# Side-chain swaps in a nanobody designed against ribosomal protein uL22

A helical glutamate, ringed in the starting model by two arginines, a phenylalanine and a leucine of a nanobody, marked this site on the large ribosomal subunit protein uL22 of *Desulfatibacillum aliphaticivorans*. All structures and binding effects described here were computed, and only experiments could confirm them.

Target sequence: MQVKATAKYMRVSPQKVRKVADAVKGKPVEAGLNVLQFMPQKSAAMIAKVIRSAVANAEVGGVDVDDLVIKGVIADQGPTLKRFRARAQGRGARILKRTSHITVVLEQ

Starting nanobody sequence: QGQLVESGGGLVQPGGSLRLSCADAGSTFSISPLAWYRQAPGKERELVARIFPDGSTIYADFVKGRFTISRDNAKSTLYLQMNSLKPEDTAMYYCARLDIGRFSLRRYWGQGTRVTVSA

Predicted starting complex, target first:
């Protein structure tokens, strides 16, 4: 029995997501959330939010969330955002910002 | 801290009605998903009904419109109106609250109230 949630267009690179994802894979949801609480990376809070969304989906589906384990956290590359930033002498430079689609899979 | 106390159970004939109540002293009552579960002897605990903070509800298939979950946030009380009761509804009924924090997940349970439906 699997339940999942996806957050799209998160302002974080997939590689940064995957580093944090490894810390919670295979843990019960409560234990995984506790690990994320003490991690300093922005992706930790983002993954926690997606975990909460997956828990909410399980609740709507009538699944008991007490026994759920984090099967995986999947980072897919999203669009690369282009930013213009003004520099000295009035000229601009293009800045590239990578995004991710983060999927959390919970399993009973 | 998250004490939940069920009441309203009892013995009733088939076709009868009961209203279960669950008083919750917890501060998160109005913002948490709330549910009724039941457990018959020798069976696994199963969801009966759930109510969400936005007022939406879900019911197990076996309910088939016979039960209504509701809550009164002012009294911090969860209700289950059970109509058209059948012998197979005989079980311990538990209320539960799921607290979802930013980095925490905890379900709190009451001690249960017994419902017996027999001729």
């Amino acid at each position: 029995m699997q339940v999942k949630a996806t957050a799209k267009y998160m302002r974080v690179s997939p590689q940064k997501v995957r580093k944090v994802a490894d810390a919670v894979k295979g843990k019960p949801v409560e234990a995984g959330l506790n690990v994320l609480q003490f991690m300093p990376q922005k992706s930790a809070a983002m993954i926690a939010k997606v975990i909460r969304s997956a828990v909410a989906n399980a609740e709507v589906g009538g699944v008991d969330v007490d026994d759920l384990v984090i099967k995986g956290v999947i980072a897919d590359q999203g669009p690369t955002l282009k930013r213009f930033r003004a520099r000295a002498q009035g000229r601009g430079a293009r800045i590239l910002k990578r995004t991710s689609h983060i999927t959390v899979v919970l399993e009973q | 801290q998250g004490q939940l106390v069920e009441s309203g159970g009892g013995l009733v004939q088939p076709g009868g009605s009961l209203r279960l109540s669950c008083a919750d002293a917890g501060s998160t009552f109005s913002i948490s998903p709330l549910a009724w579960y039941r457990q018959a002897p020798g069976k696994e605990r199963e969801l009966v009904a759930r109510i969400f903070p936005d007022g939406s509800t879900i019911y197990a298939d076996f309910v088939k419109g016979r039960f209504t979950i509701s809550r009164d946030n002012a009294k911090s009380t969860l209700y289950l109106q059970m109509n058209s009761l059948k012998p197979e509804d005989t079980a311990m009924y538990y209320c539960a609250r799921l607290d979802i924090g930013r980095f925490s997940l905890r379900r709190y349970w009451g001690q249960g109230t017994r419902v017996t439906v027999s001729a």

Residues were numbered sequentially along each chain, without an antibody numbering scheme, making that target glutamate Glu59. Each variant carried one swap in the binder and was compared with the parent sequence, the best design at that point.

## 1. Phe103Met

Phe103Met ranked far worse than the parent sequence. In the binder's CDR3 loop, Phe103 had rested against target residues Leu36, Gln37, Ala45 and Ala48, whereas the methionine variant could not be placed reliably. A flexible chain probably covered this largely nonpolar helical patch less well than a flat ring.

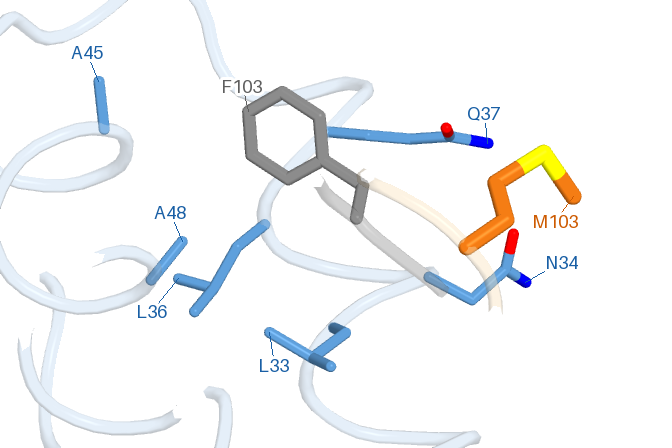
Phe103Met is shown with the old side chain in gray, the new one in orange and target residues, including Leu36, Gln37, Ala45 and Ala48, in blue. The close-ups each come from a single predicted structure, whose polar contacts are dashed; a bond that most other predictions lack is treated as absent in the text.

## 2. Arg102Ser

With Arg102Ser in CDR3, predicted affinity fell steeply. The binder's Arg102 had hydrogen-bonded to target Arg52 through its backbone, and the variant had no dependable binding geometry. Serine could in principle make the same bond, so the contacts did not explain the loss.

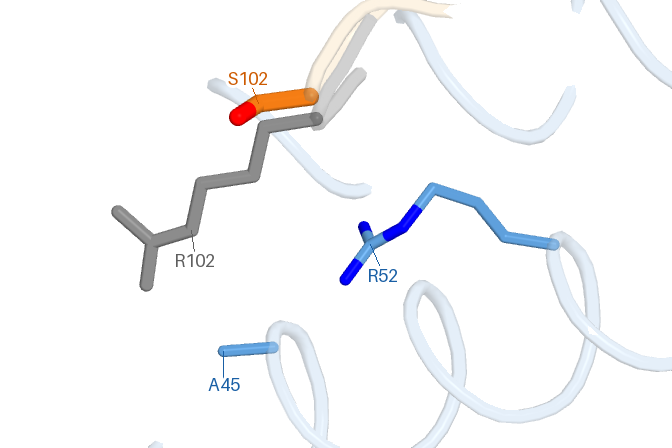
Arg102Ser is overlaid on the parent's pose beside target Ala45 and Arg52.

## 3. Arg50Tyr

The Arg50Tyr variant was predicted to bind much worse. Arg50, in CDR2, had lain against target Glu59, forming a salt bridge with its side chain and a hydrogen bond to its backbone. With tyrosine the binder's placement became uncertain, plausibly because a neutral ring could not replace the charge pairing.

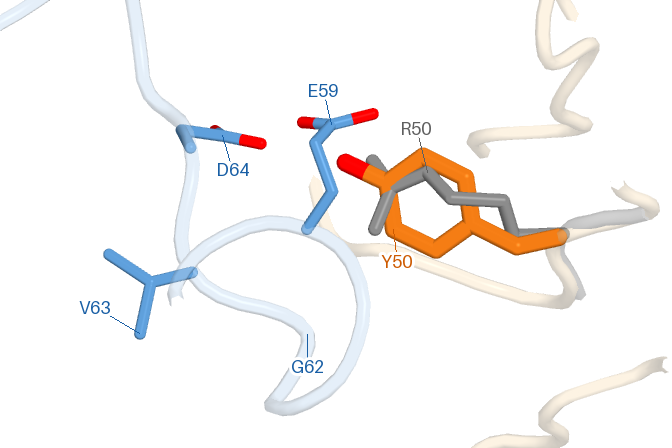
Arg50Tyr is superimposed on the parent's pose near target Glu59, Gly62, Val63 and Asp64.

## 4. Arg50Gln

Arg50Gln was expected to reduce affinity greatly. No credible complex emerged to preserve the arginine's contacts with target Glu59. Glutamine can donate hydrogen bonds but is shorter and uncharged, so this result and the tyrosine swap together suggested a need for arginine's positive charge and reach.

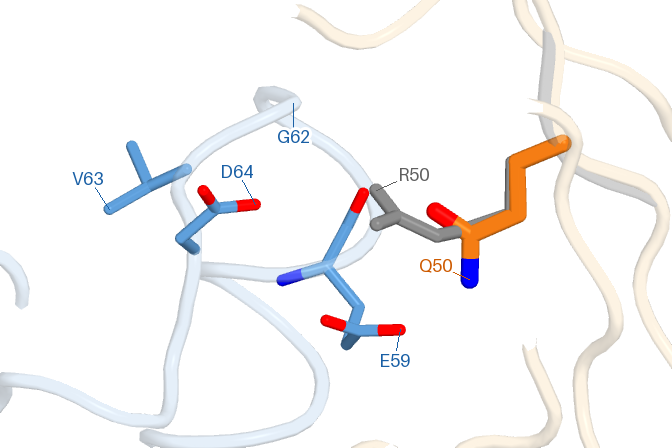
Arg50Gln is laid onto the parent's pose with target Glu59, Gly62, Val63 and Asp64.

## 5. Ile100Gln

The modelled interface deteriorated sharply with Ile100Gln. The CDR3 isoleucine had leaned on target Arg52, and the variant lacked a well-defined position on the target. Arginine offers a hydrocarbon stalk as well as a charged tip, which may have made a nonpolar neighbour more suitable than an amide.

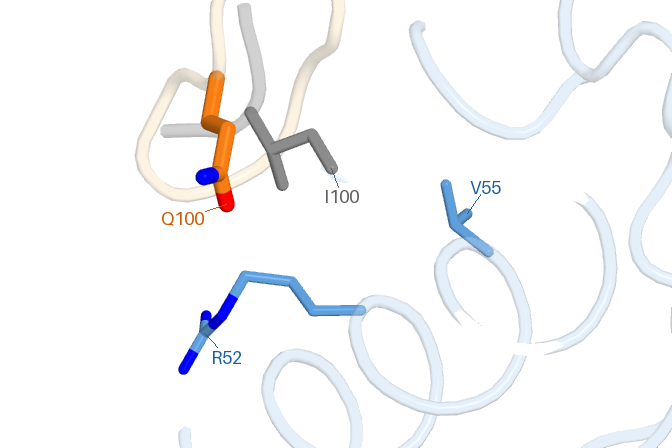
Ile100Gln is overlaid on the parent's pose next to target Arg52 and Val55.

## 6. Ile58Lys

Ile58Lys, in CDR2, ranked far below the parent sequence. The isoleucine had only grazed target Glu59, Val60 and Gly62, yet the lysine variant gave no trustworthy arrangement. Such faint contacts did not account for the drop, although the result showed that a positive charge near an acidic surface was not automatically helpful.

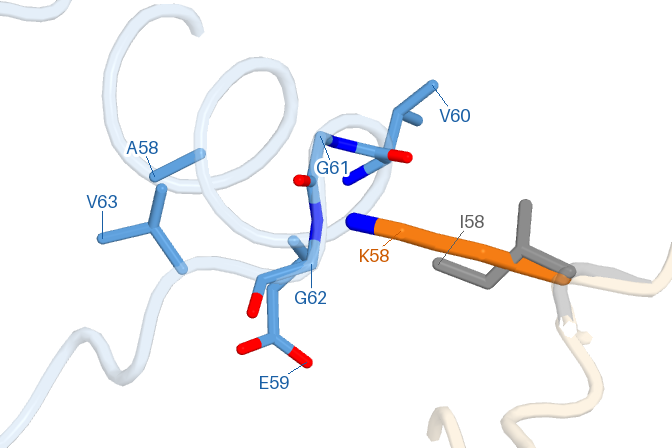
Ile58Lys is superimposed on the parent's pose alongside target residues Ala58 to Val63.

## 7. Arg102Glu

Predicted affinity rose with Arg102Glu, and this variant became the parent sequence. Glu102 kept the backbone hydrogen bond to target Arg52, while the binder's Arg50 gained a salt bridge to target Asp64. A negative side chain may have suited the surroundings of Arg52, though no salt bridge joined the two. Given the serine result, merely removing the positive charge seemed insufficient.

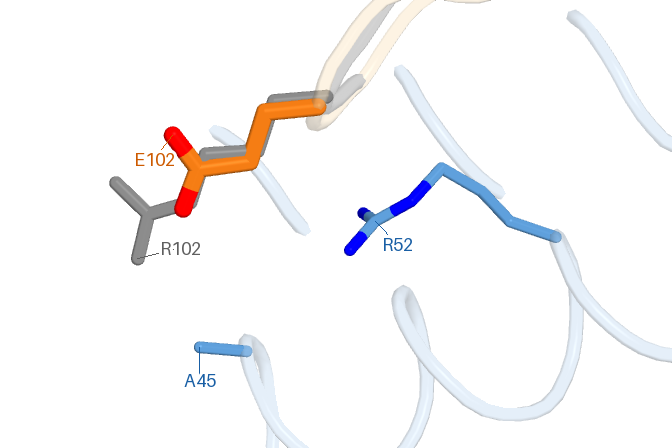
Arg102Glu is shown with target Ala45 and Arg52.

## 8. Leu98Arg

Leu98Arg was predicted to bind far worse than the new parent sequence. The CDR3 leucine had contacted target Glu59 and Val65; arginine retained the Val65 contact and formed salt bridges with target Glu59 and Asp66. Binder residues Ile58 and Leu105 also gained contacts with target Val60 and Leu33, respectively, and binder Arg107 paired with target Asp64.

However, the binder's Arg50 lost its salt bridge to Glu59, and its framework Tyr37 lost the hydrogen bond and packing it had made with Asp64. The new arginine may have competed with Arg50, adding contacts at the expense of more valuable ones.

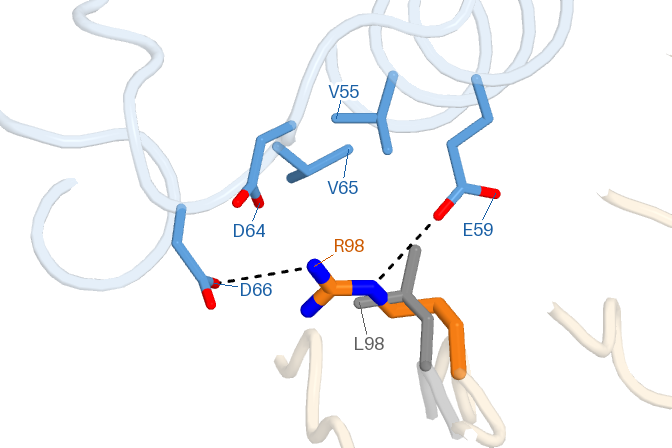
Leu98Arg is shown among target Val55, Glu59, Asp64, Val65 and Asp66.

## 9. Pro33Ile

The modelled interface improved with Pro33Ile, which was carried forward alongside Arg102Glu. The CDR1 proline had scarcely reached target Glu59, whereas isoleucine settled against it. Either this closer fit or release from proline's backbone constraints could have contributed.

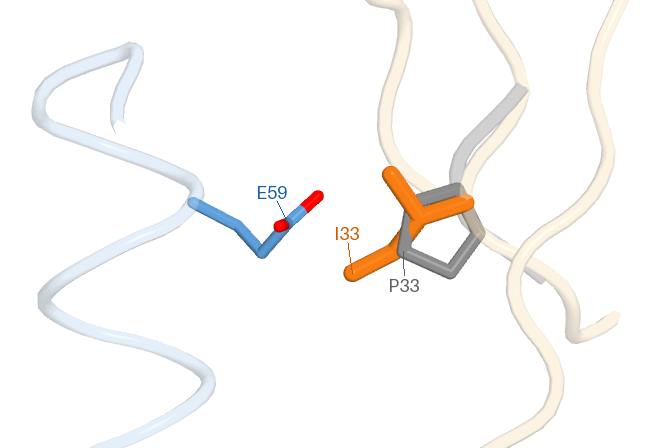
Pro33Ile is shown beside target Glu59.

## 10. Leu105Val

Leu105Val was expected to enhance affinity and joined the parent sequence. The CDR3 leucine had touched target Val29, Glu30, Val55 and Val65. Valine kept Glu30 and Val65, gave up the other two and reached target Leu33, while binder Arg107 gained packing against target Asp64. The shorter nonpolar side chain perhaps allowed the loop to sit more comfortably.

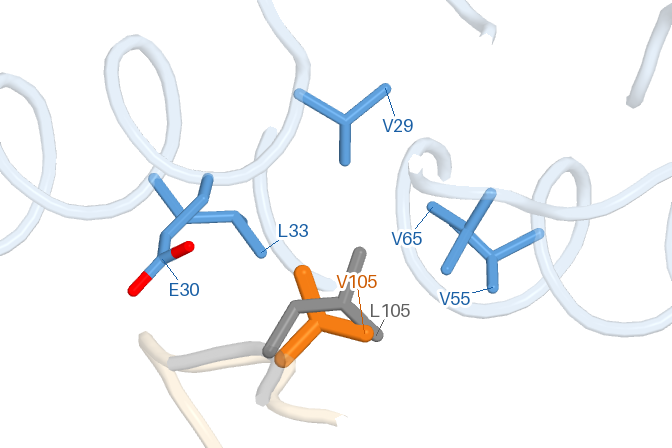
Leu105Val is shown amid target Val29, Glu30, Leu33, Val55 and Val65.

## 11. Leu98Asp

Leu98Asp caused a large fall in predicted affinity. Leucine's packing against target Glu59 and Val65 gave way to an unresolved binding mode. Aspartate would have removed nonpolar surface and brought a negative charge close to Glu59. Since arginine had also fared badly, the position appeared to prefer a hydrophobic residue to either charge.

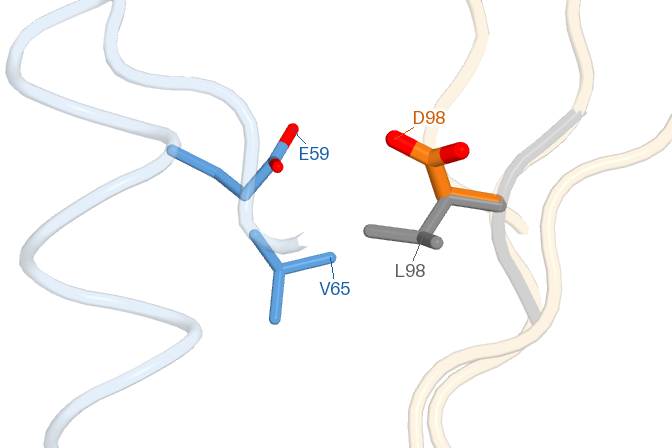
Leu98Asp is laid onto the parent's pose near target Glu59 and Val65.

## 12. Ile33Val

Ile33Val ranked about level with the parent sequence, which kept isoleucine. The smaller valine only brushed target Glu59, where isoleucine had packed against it. Losing that contact at no evident cost suggested that the earlier gain owed more to replacing proline than to touching Glu59.

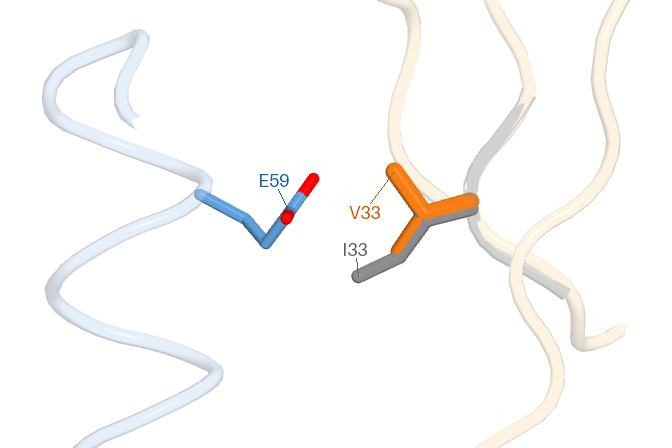
Ile33Val is shown next to target Glu59.

## 13. Ile33Tyr

Predicted affinity was essentially unchanged by Ile33Tyr, and the swap was not retained. Tyrosine maintained the contact with target Glu59 and extended to target Ala56. The extra surface brought no clear benefit, consistent with a position tolerant of quite different side-chain sizes.

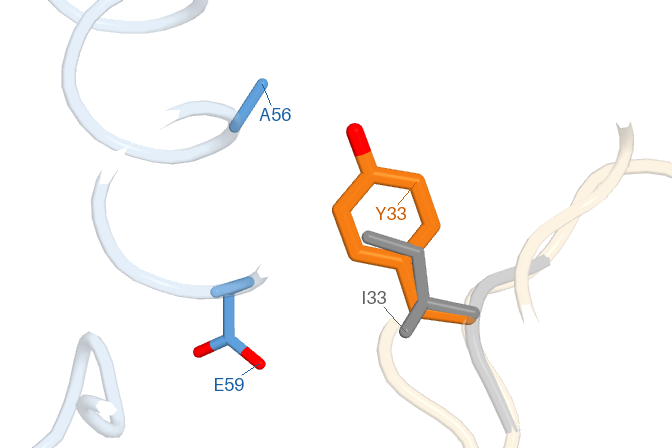
Ile33Tyr is shown with target Ala56 and Glu59.

## 14. Phe52Tyr

With Phe52Tyr, the modelled interface deteriorated severely. The CDR2 phenylalanine had lain across target Glu59 and Val60, but the variant could not be positioned with any certainty. Tyrosine adds only a hydroxyl, which may have lacked room or been buried without a suitable partner.

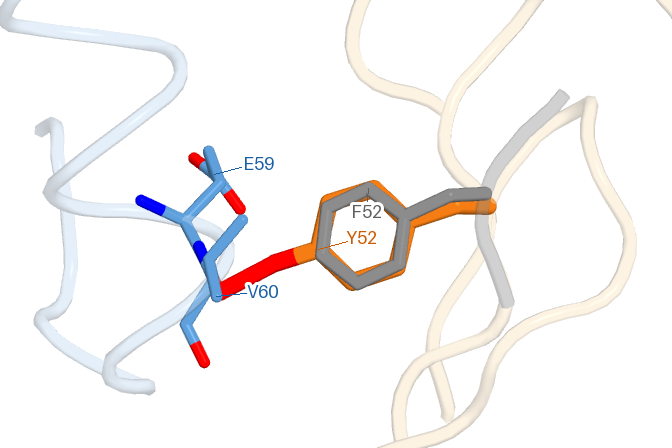
Phe52Tyr is shown beside target Glu59 and Val60.

## 15. Phe103Tyr

The Phe103Tyr variant was predicted to bind about as well as the parent sequence, so phenylalanine stayed. Tyrosine preserved the contacts with target Leu36, Gln37 and Ala48 and lost the one with Ala45. Set against the methionine result, this pointed to the aromatic ring as the important feature.

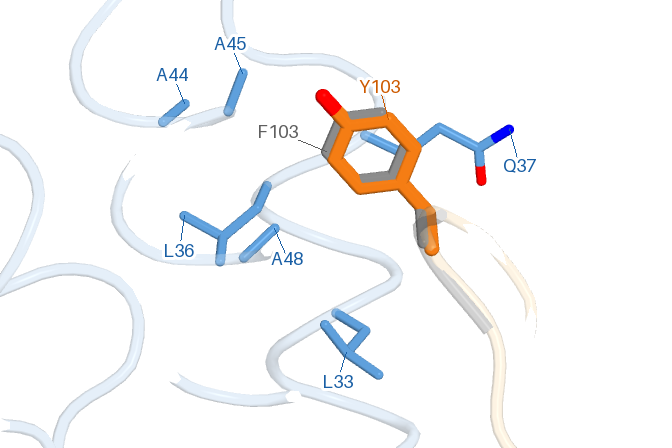
Phe103Tyr is shown with target residues including Leu36, Gln37, Ala45 and Ala48.

## 16. Glu102Trp

Glu102Trp ranked worse and was not carried forward. Tryptophan kept the backbone hydrogen bond to target Arg52 and added packing against that residue. The added contact apparently did not make up for losing a negative charge near the arginine.

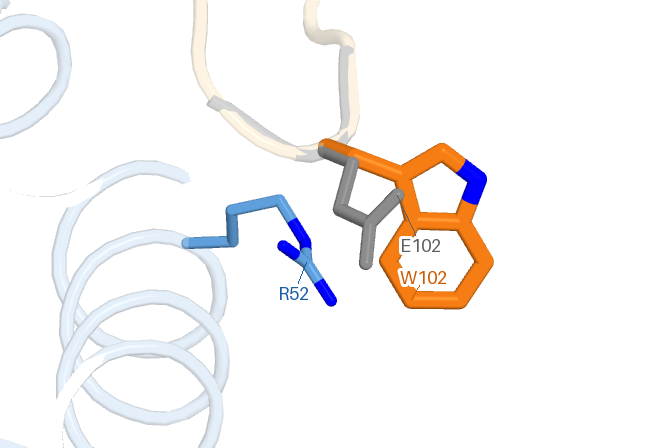
Glu102Trp is shown next to target Arg52.

## 17. Arg107Gly

Arg107Gly was expected to reduce affinity drastically. The CDR3 arginine had formed salt bridges with target Glu59, Asp64 and Asp66 and rested against both aspartates; with glycine, no reliable complex was obtained. The swap removed a countercharge for this acidic cluster and may also have loosened the loop.

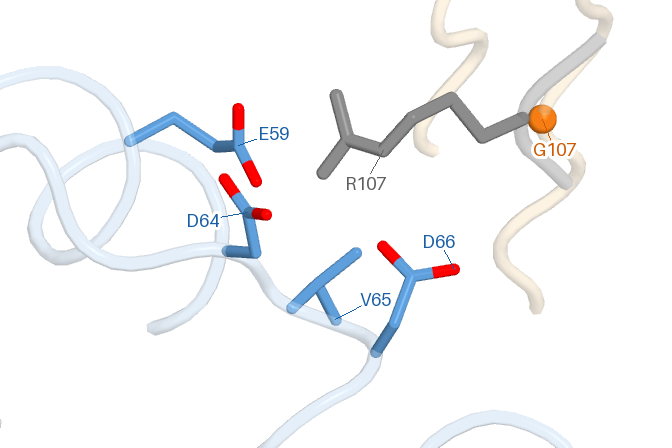
Arg107Gly is overlaid on the parent's pose with target Glu59, Asp64, Val65 and Asp66.

## The resulting design and the target's preferences

The best design overall carried Pro33Ile + Arg102Glu + Leu105Val. It ranked far better than the starting nanobody, and its interface was predicted with confidence.

Final nanobody sequence: QGQLVESGGGLVQPGGSLRLSCADAGSTFSISILAWYRQAPGKERELVARIFPDGSTIYADFVKGRFTISRDNAKSTLYLQMNSLKPEDTAMYYCARLDIGEFSVRRYWGQGTRVTVSA

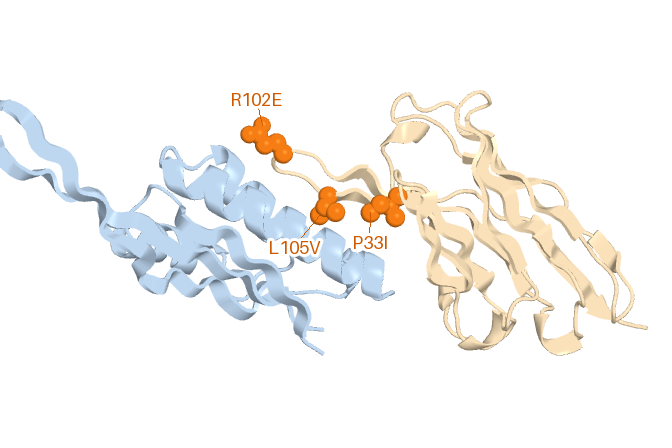
The whole final complex is shown with the target in pale blue, the binder in pale orange and the side chains that differ from the start as orange spheres.

The predictions favored a binder that met the target's acidic cluster of Glu59, Asp64 and Asp66 with arginines at positions 50 and 107. Around these, they favored nonpolar packing by binder Phe52 on target Glu59 and Val60, binder Leu98 on target Glu59 and Val65, and binder Ile100 on target Arg52. An aromatic ring at binder position 103, either phenylalanine or tyrosine, suited the helical patch around target Leu36 and Ala48. Framework residues Tyr37 and Leu47 also touched the target but were never varied.

Elsewhere in the binder, the models preferred glutamate at 102 and valine over leucine at 105. At 33, isoleucine outranked proline, and valine and tyrosine served about as well as isoleucine. The predictions argued against replacing either key arginine, placing a charge at 98, and introducing tyrosine at 52, lysine at 58, glutamine at 100, serine or tryptophan at 102, or methionine at 103. Additional contacts alone did not ensure higher predicted affinity, and the favored designs kept the existing charge pairs intact.